The target is a bacterial protein of the NIPSNAP family, or possibly a single domain of it. The site is made mostly of loops, spanning A11 to K14, P42 to L44, A54 to S57 and P64 to N68, with nearby residues such as T15, E16, D45, T48 and L109. It is rich in prolines, whose rings offer nonpolar surface.

Target sequence: MFTCVITYEVAPGKTEAFRDYARAWITLVEKYGGTHHGYFSPPLDHETALLPEAAFSFQGLGHPAPPNRGYALFSFPNRKAYETYRTKVGEDALCQQTTARFEEDPCFLRYDRSFSIPISCA

The starting design is a 72-residue minibinder that meets the site mainly through two helices.

Starting sequence: QNPIYVTRKQKENMYRDLQRMERELERLYRELKRLKKGGSKAERKAVRRQIRQLTRDYFVLLELYENSRVKQ

In silico complex, binder last:
């Protein structure tokens, strides 16, 4: 089992579009054998009050996420399952629609995908 | 590159300014969407120019914010 960790540079002013993109990919990952642990976006204007006050100078108190960062985490049981998902998801109509919308109007500028080993609780 | 040292208040102000710029960009994109349905070509062009300028300003400030560290 491994976890895909994705960080996104969300295009400024495109947070709602990023959320639509994220909802599609939650569905697709779970449909094709992955476990989705969540997408996390920059706050909309009315959501900033939901966040704790950030500490900009104190170690250990936390800071706000970078203002245009999105995050996603999902897992697959093994490499073969991941490769099968990659092949099958490309044929899915939702994937094709989501990809076409992104290509017409990108909601993020860059992303970084890394692979990590999840720590299990016994 | 070497970090730029700023006060805590300066760091906070940069972050709030970035959030304000994101709000204004969301407004401008909604305005552009409305103008595609019933606005003039000149109106759409003016909004696109505003979007381009504000996007440039946003990334200038974002780079400064990300390269800054709070001084003691």
């Amino acid at each position: 089992m491994f976890t895909c960790v994705i960080t996104y540079e969300v295009a400024p002013g495109k947070t709602e579009a990023f959320r639509d993109y994220a909802r599609a990919w939650i569905t697709l990952v779970e449909k094709y054998g992955g476990t989705h642990h969540g997408y996390f976006s920059p706050p909309l204007d009315h959501e900033t009050a939901l966040l704790p006050e950030a500490a900009f100078s104190f170690q250990g108190l936390g800071h706000p996420a970078p203002p245009n960062r999105g995050y996603a985490l999902f897992s697959f049981p093994n490499r073969k399952a991941y490769e099968t998902y990659r092949t099958k998801v490309g044929e899915d109509a939702l994937c094709q629609q989501t990809t076409a919308r992104f290509e017409e109007d990108p909601c993020f500028l860059r992303y970084d995908r890394s692979f990590s080993i999840p720590i299990s609780c016994a | 590159q070497n970090p730029i040292y700023v006060t805590r208040k300066q760091k906070e102000n940069m972050y709030r300014d970035l959030q304000r710029m994101e709000r204004e960009l969301e407004r401008l994109y909604r305005e552009l969407k409305r103008l595609k349905k019933g606005g003039s070509k000149a109106e759409r062009k003016a909004v696109r120019r505003q979007i381009r300028q504000l996007t440039r300003d946003y990334f200038v400030l974002l780079e400064l914010y990300e390269n800054s560290r709070v001084k003691q």

All structures and effects on binding described here are computed, and none is measured. Substitutions are always in the binder, and each variant is made from the best design so far and compared with it.

The first variant, Y58V, replaces a tyrosine on the second helix that rests against target P12. Computed binding goes down, and no reliable pose is found. A short, branched valine probably cannot cover the proline as an aromatic ring does.

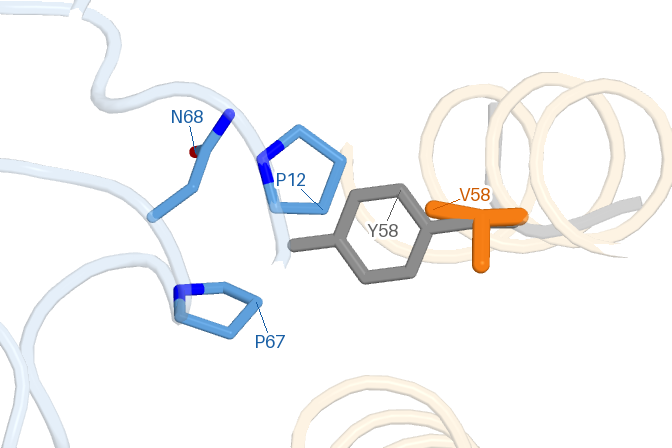
Y58V laid onto the earlier pose near target P12, P67 and N68, with the old side chain gray, the new one orange and target residues blue. In every panel, a dashed line is a polar contact in that particular model; the discussion ignores those that don't recur across predictions.

E12D shortens an acidic side chain on the first helix that lies against target F56. The variant scores about level with the starting design and is not kept. D12 still reaches F56, although binder Y15 loses its contact with that ring and its hydrogen bond to the target A65 backbone. The exact length of this acid appears to matter little.

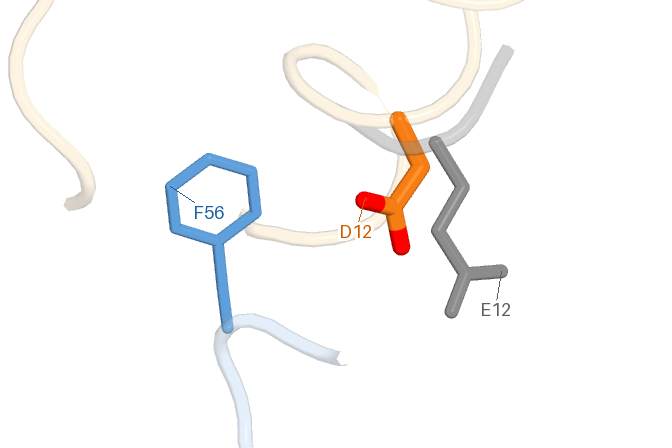
E12D beside target F56.

Y29R and Y65F are made together. Y29, on the first helix, covers target G13 and K14, while Y65, on the second, touches target P67. The pair underperforms by a wide margin in silico, with no dependable pose. Arginine trades a flat ring for a positive charge beside a target lysine, which seems the greater disturbance, but the two effects are not separated.

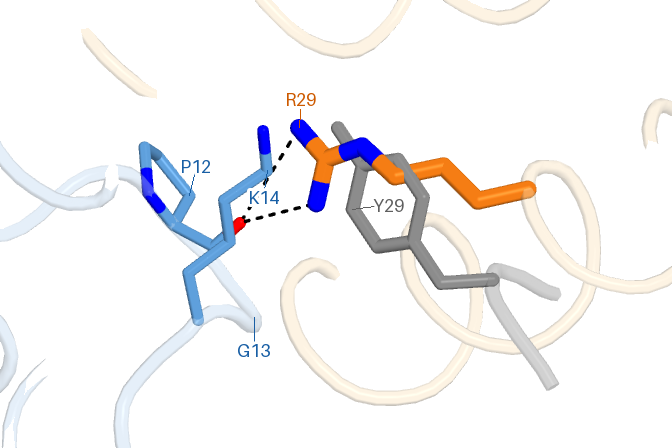
Y29R near target P12, G13 and K14.

The next variant combines Y29A and Y58M, removing the binder rings that lie on target G13 and K14 and on target P12, respectively. It scores far below the starting design, and its placement is uncertain. Losing both rings plausibly leaves this loop poorly covered.

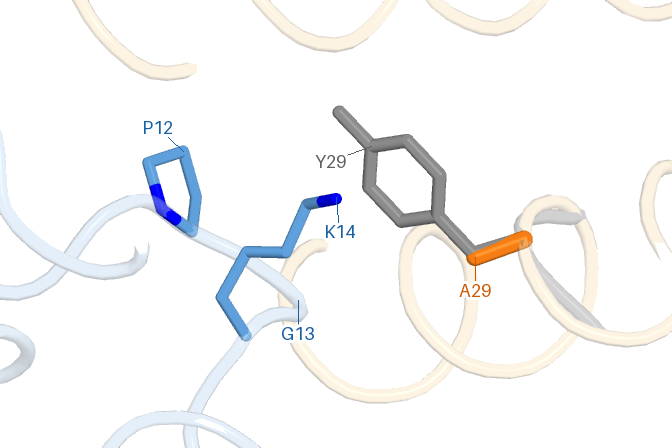
Y29A laid onto the earlier pose, with target P12, G13 and K14.

E12M and L62G alter a glutamate that touches target F56 and a second-helix leucine that touches target P67. Computed binding drops sharply, and the binder cannot be placed with confidence. Glycine removes a nonpolar side chain and tends to destabilize helices, so it is a likely cause, though methionine may contribute.

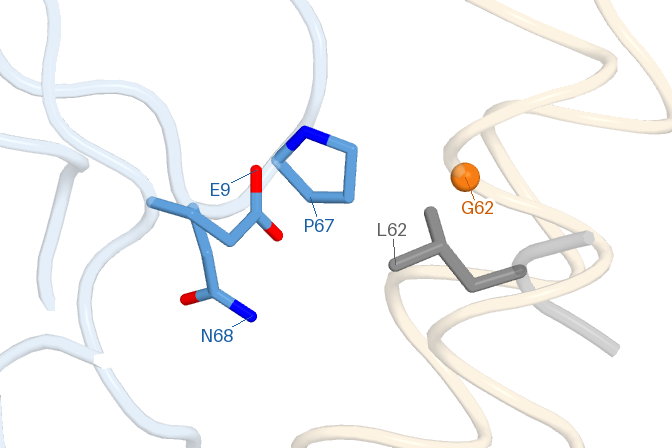
L62G with target E9, P67 and N68.

Y29E, made alone, puts an acid in place of the ring over target G13 and K14. This variant scores far below the starting design and has no trustworthy pose. Glutamate could in principle pair with K14, but the result suggests that such a charge is a poor substitute for the broad tyrosine surface.

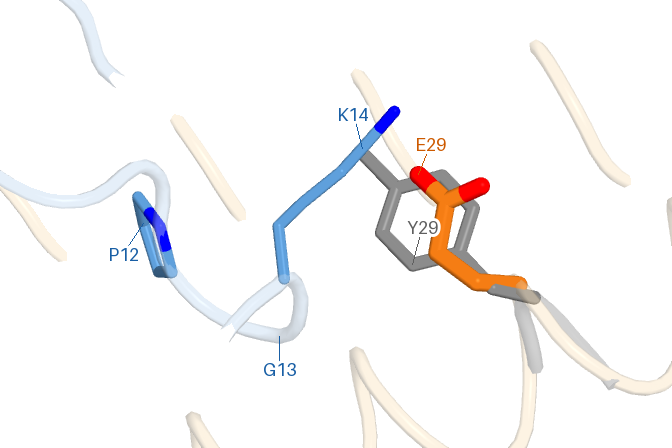
Y29E near target P12, G13 and K14.

E12D is next paired with Q19K. Binder E12 lies on target F56, and Q19, also on the first helix, only grazes target P43 and T48. Computed binding is essentially unchanged, and neither substitution is retained. K19 forms a hydrogen bond to the target P67 backbone, D12 just brushes F56, and binder Y15 loses the same contacts as with E12D alone. Since that variant is also neutral, the lysine seems to add little.

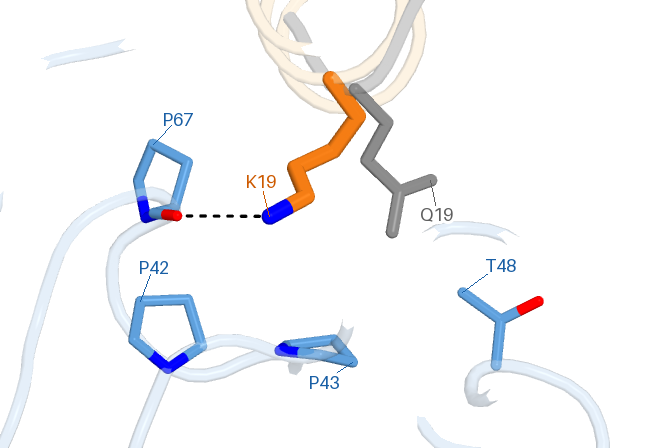
Q19K among target P42, P43, T48 and P67.

K11R exchanges one basic residue for another at a first-helix position that touches target F56. The variant performs about as well as the starting design in silico and is set aside. R11 has no stable contact with the target, while binder Q19 gains contacts with target P43 and D45, and binder E22 bonds to the target T15 backbone. These changes may offset each other, or the lysine contact may be minor.

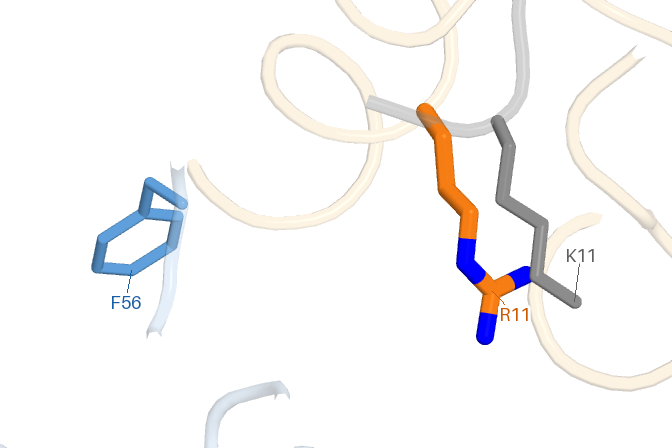
K11R beside target F56.

R8N replaces a long arginine, early in the first helix, that leans on target F56. Computed binding goes up, and this becomes the best design so far. N8 keeps contact with F56 and adds hydrogen bonds to the backbone of target F56 and S57. A short amide appears well placed to satisfy the exposed peptide groups of this loop, with less flexibility to give up than arginine.

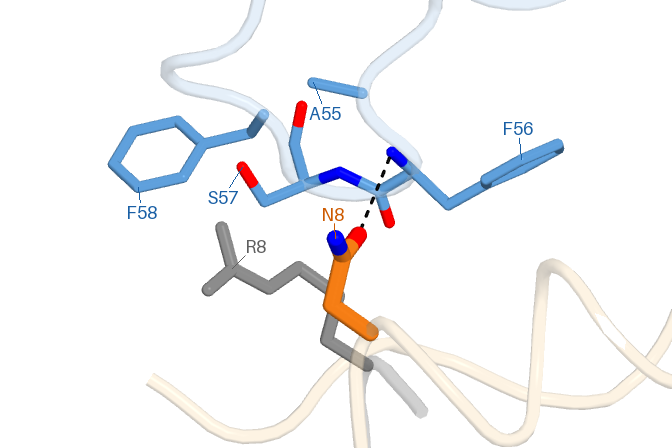
R8N with target A55, F56, S57 and F58.

E22Y and E26Q change two first-helix glutamates: E22 touches target P12, and E26 touches target G13 while sitting near the like charge of target E16. The variant scores below the R8N design. Y22 bonds to the backbone of target V10 and A11 and contacts P12, P67 and N68, and Q26 lies on P12. However, the pose shifts: binder R23 loses its salt bridge with target D45, binder Y29 leaves K14, and binder Y58 moves from P12 to N68. The bulky tyrosine may gain its contacts by displacing established ones.

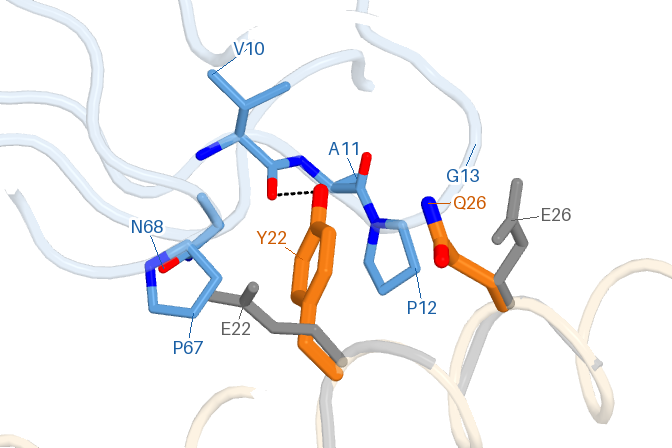
E22Y and E26Q, with the old binder laid onto the new pose, near target V10, A11, P12, G13, P67 and N68.

In the following variant, E22D shortens the glutamate on target P12, and Y65F removes the hydroxyl from a ring that now touches target F56 and P67. The pair outperforms the R8N design in silico, and both substitutions are carried forward. D22 forms hydrogen bonds with the target G13 backbone and with T15, binder E26 gains contact with target E16, and F65 keeps the contacts of the tyrosine. The shorter acid seems to fit the turn leading into the target helix, although the gain cannot be assigned to either substitution alone.

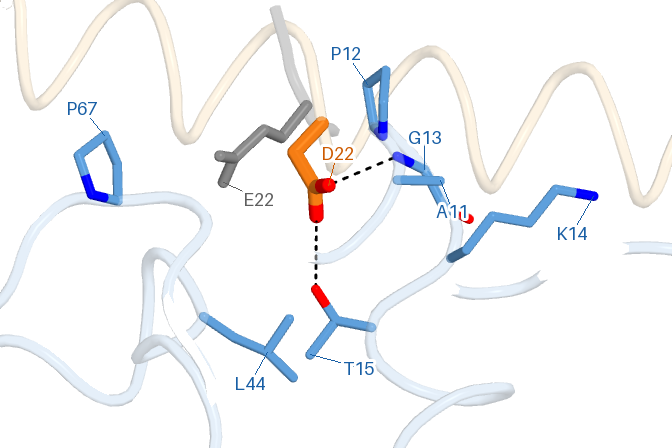
E22D near target A11 to T15, L44 and P67.

Y58M, now made alone, replaces the ring on target P12 with a flexible nonpolar chain. Computed binding goes down. M58 still touches P12, and binder L25 and E26 even gain contacts with the target, so the contacts do not explain the loss. Together with Y58V, it suggests that the proline favors an aromatic partner.

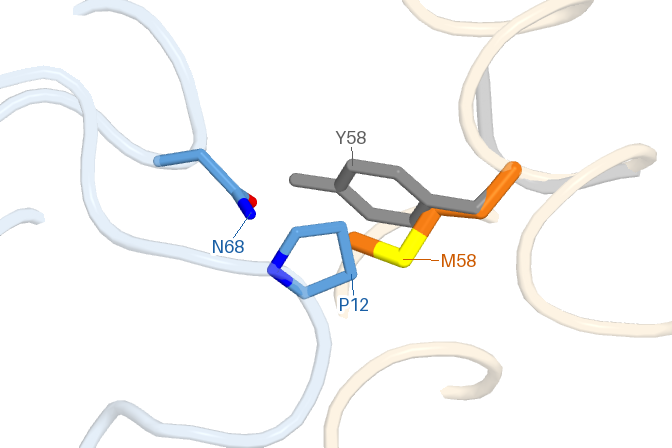
Y58M with target P12 and N68.

L25R introduces a charge at a first-helix leucine that also sits against target P12. The variant falls far below the best design so far, and no credible pose emerges. Leucine probably helps form a nonpolar pocket around the proline, where a long, charged side chain would be costly to bury.

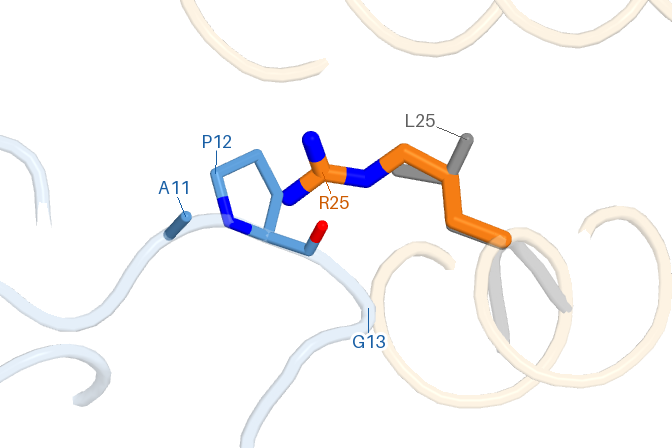
L25R laid onto the earlier pose, near target A11, P12 and G13.

Q19T is combined with Y29D. At this stage binder Q19 bonds to target T48 and the P43 backbone and touches D45, while binder Y29 lies on target K14. The pair underperforms in silico. T19 touches and bonds to D45 without reaching P43 or T48, and binder R20 gains a salt bridge with D45. D29 forms a salt bridge with K14 but also approaches the like charge of target D105. The new ion pairs apparently do not repay the lost ring and reach, though the share of each substitution is unknown.

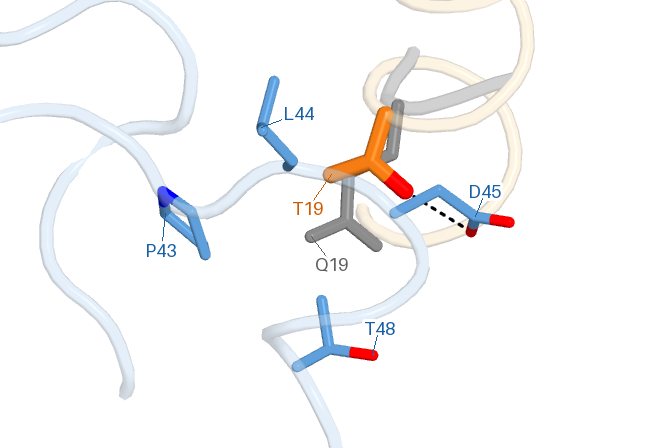
Q19T among target P43, L44, D45 and T48.

Y15W and Q19R enlarge two side chains one turn apart on the first helix. Y15 contacts target F56, P64 and P67 and bonds to the A65 backbone, and Q19 engages target P43, D45 and T48. The variant scores above the best design so far and takes its place. W15 keeps the tyrosine's contacts and extends to target P43, T48 and L51. R19 lies along target P42, P43 and P67, bonding to T15 and to the backbone of P43 and P67. The larger indole probably fills the space between the loops, while arginine suits their backbone carbonyls, but neither is tested alone.

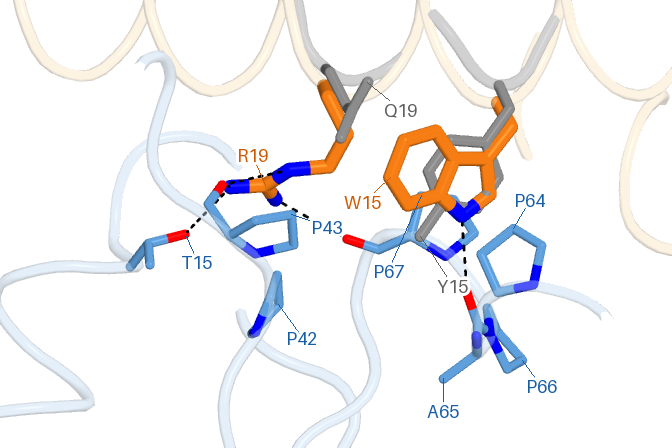
Y15W and Q19R with target T15, P42, P43 and P64 to P67.

N8Q lengthens the amide that bonds to the backbone of target F56 and S57, and the accompanying D22N neutralizes the acid that bonds to target G13 and T15. Computed binding goes down steeply. Q8 keeps the backbone bonds and adds others of its own kind of contact, touching A55 and bonding to the S57 side chain, whereas N22 holds only G13. Binder R19 also loses T15, and binder W15 loses target P43 and its bond to A65. The charge at position 22 may help organize this network, although the longer Q8 could also disturb it.

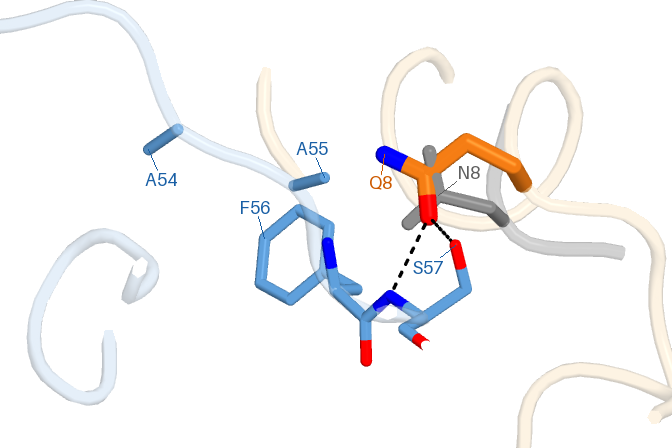
N8Q beside target A54, A55, F56 and S57.

E12L and L18E make opposite changes in polarity on the first helix, where E12 touches target F56 and L18 touches target P67. The result scores below the best design so far. L12 reaches both F56 and P64, and E18 remains on P67, but binder W15 loses F56 and binder Y29 loses G13. A carboxylate against the proline ring may be unfavorable, or the leucine may crowd the tryptophan.

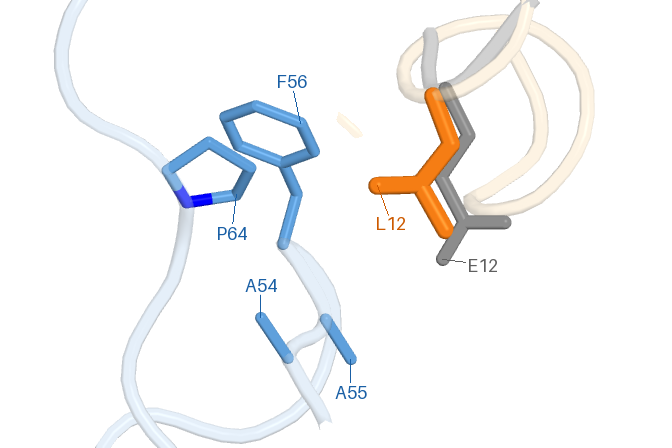
E12L near target A54, A55, F56 and P64.

D22E and L62F enlarge the aspartate bonded to target G13 and T15 and the leucine that now touches target N68. The variant underperforms badly in silico. E22 lies against target P12 and P67 without either hydrogen bond, and F62 contacts P67 and N68. Binder R19 loses T15 and P42, and binder W15 loses P43. This fits a need for a short acid at position 22, though crowding by the phenylalanine is also possible.

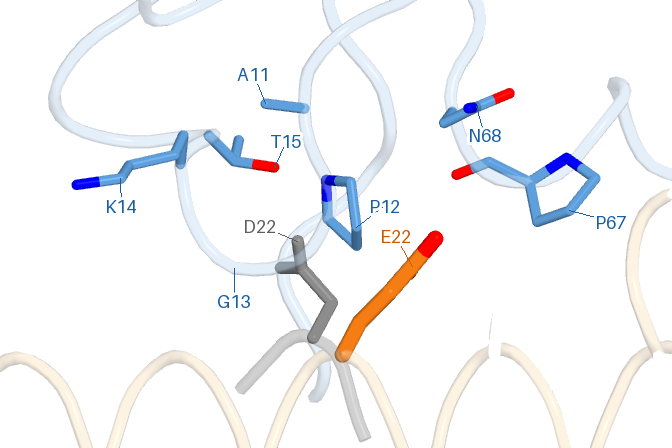
D22E near target A11 to T15, P67 and N68.

W15F shrinks the ring that spans target P43, T48, L51, F56, P64 and P67, and D22R reverses the charge of the residue bonded to target G13 and T15. Computed binding falls by a large margin. F15 retains only F56, P64 and P67 and has no donor for the A65 backbone. R22 turns to target P12 and P67, bonding to the P67 backbone, while binder R19 gives up T15, P42 and its bond to P43 for D45 and T48. Both the lost ring surface and the rearranged polar contacts probably contribute.

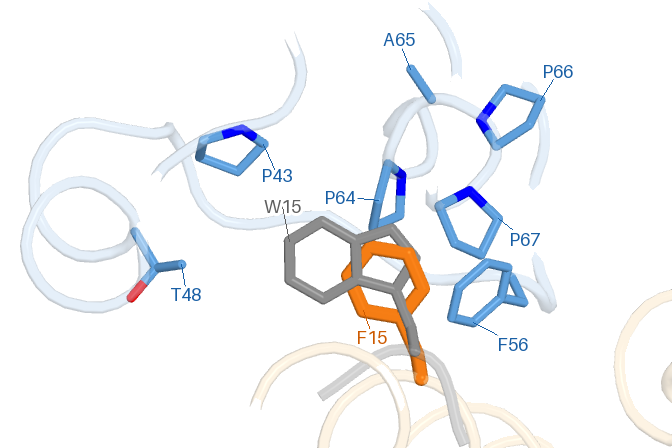
W15F among target P43, T48, F56 and P64 to P67.

The best design overall carries R8N, Y15W, Q19R, E22D and Y65F. It far outperforms the starting design in silico, and its interface is predicted with confidence.

Final sequence: QNPIYVTNKQKENMWRDLRRMDRELERLYRELKRLKKGGSKAERKAVRRQIRQLTRDYFVLLELFENSRVKQ

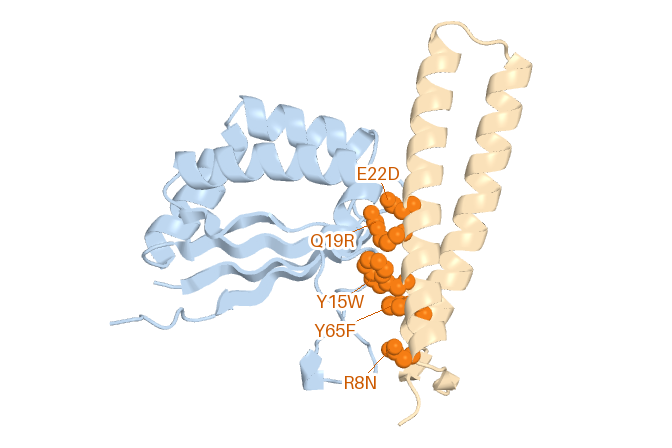
The final complex, with the target pale blue, the binder pale orange and side chains that differ from the start as orange spheres.

For this target, the predictions favor nonpolar cover for the prolines and F56, joined to hydrogen bonds with the loop backbones. Around target P12, G13 and K14, they favor leucine at binder position 25 and tyrosines at 29 and 58, each supported by single substitutions. At target F56 and S57, asparagine at binder position 8 is preferred to arginine. The center of the site favors tryptophan at binder position 15, arginine at 19 and aspartate at 22, with the last two both bonding to target T15, although this evidence comes from paired substitutions. With the same caveat, leucines at binder positions 18 and 62 are best kept, and phenylalanine is accommodated at 65. Positions 11 and 12 tolerate conservative changes.

The predictions disfavor charged residues at binder positions 25 and 29, nonaromatic residues at 58 and, less certainly, glycine at 62 or a longer or uncharged side chain at 22. They also give little reward for a new salt bridge or hydrogen bond that comes at the expense of existing packing.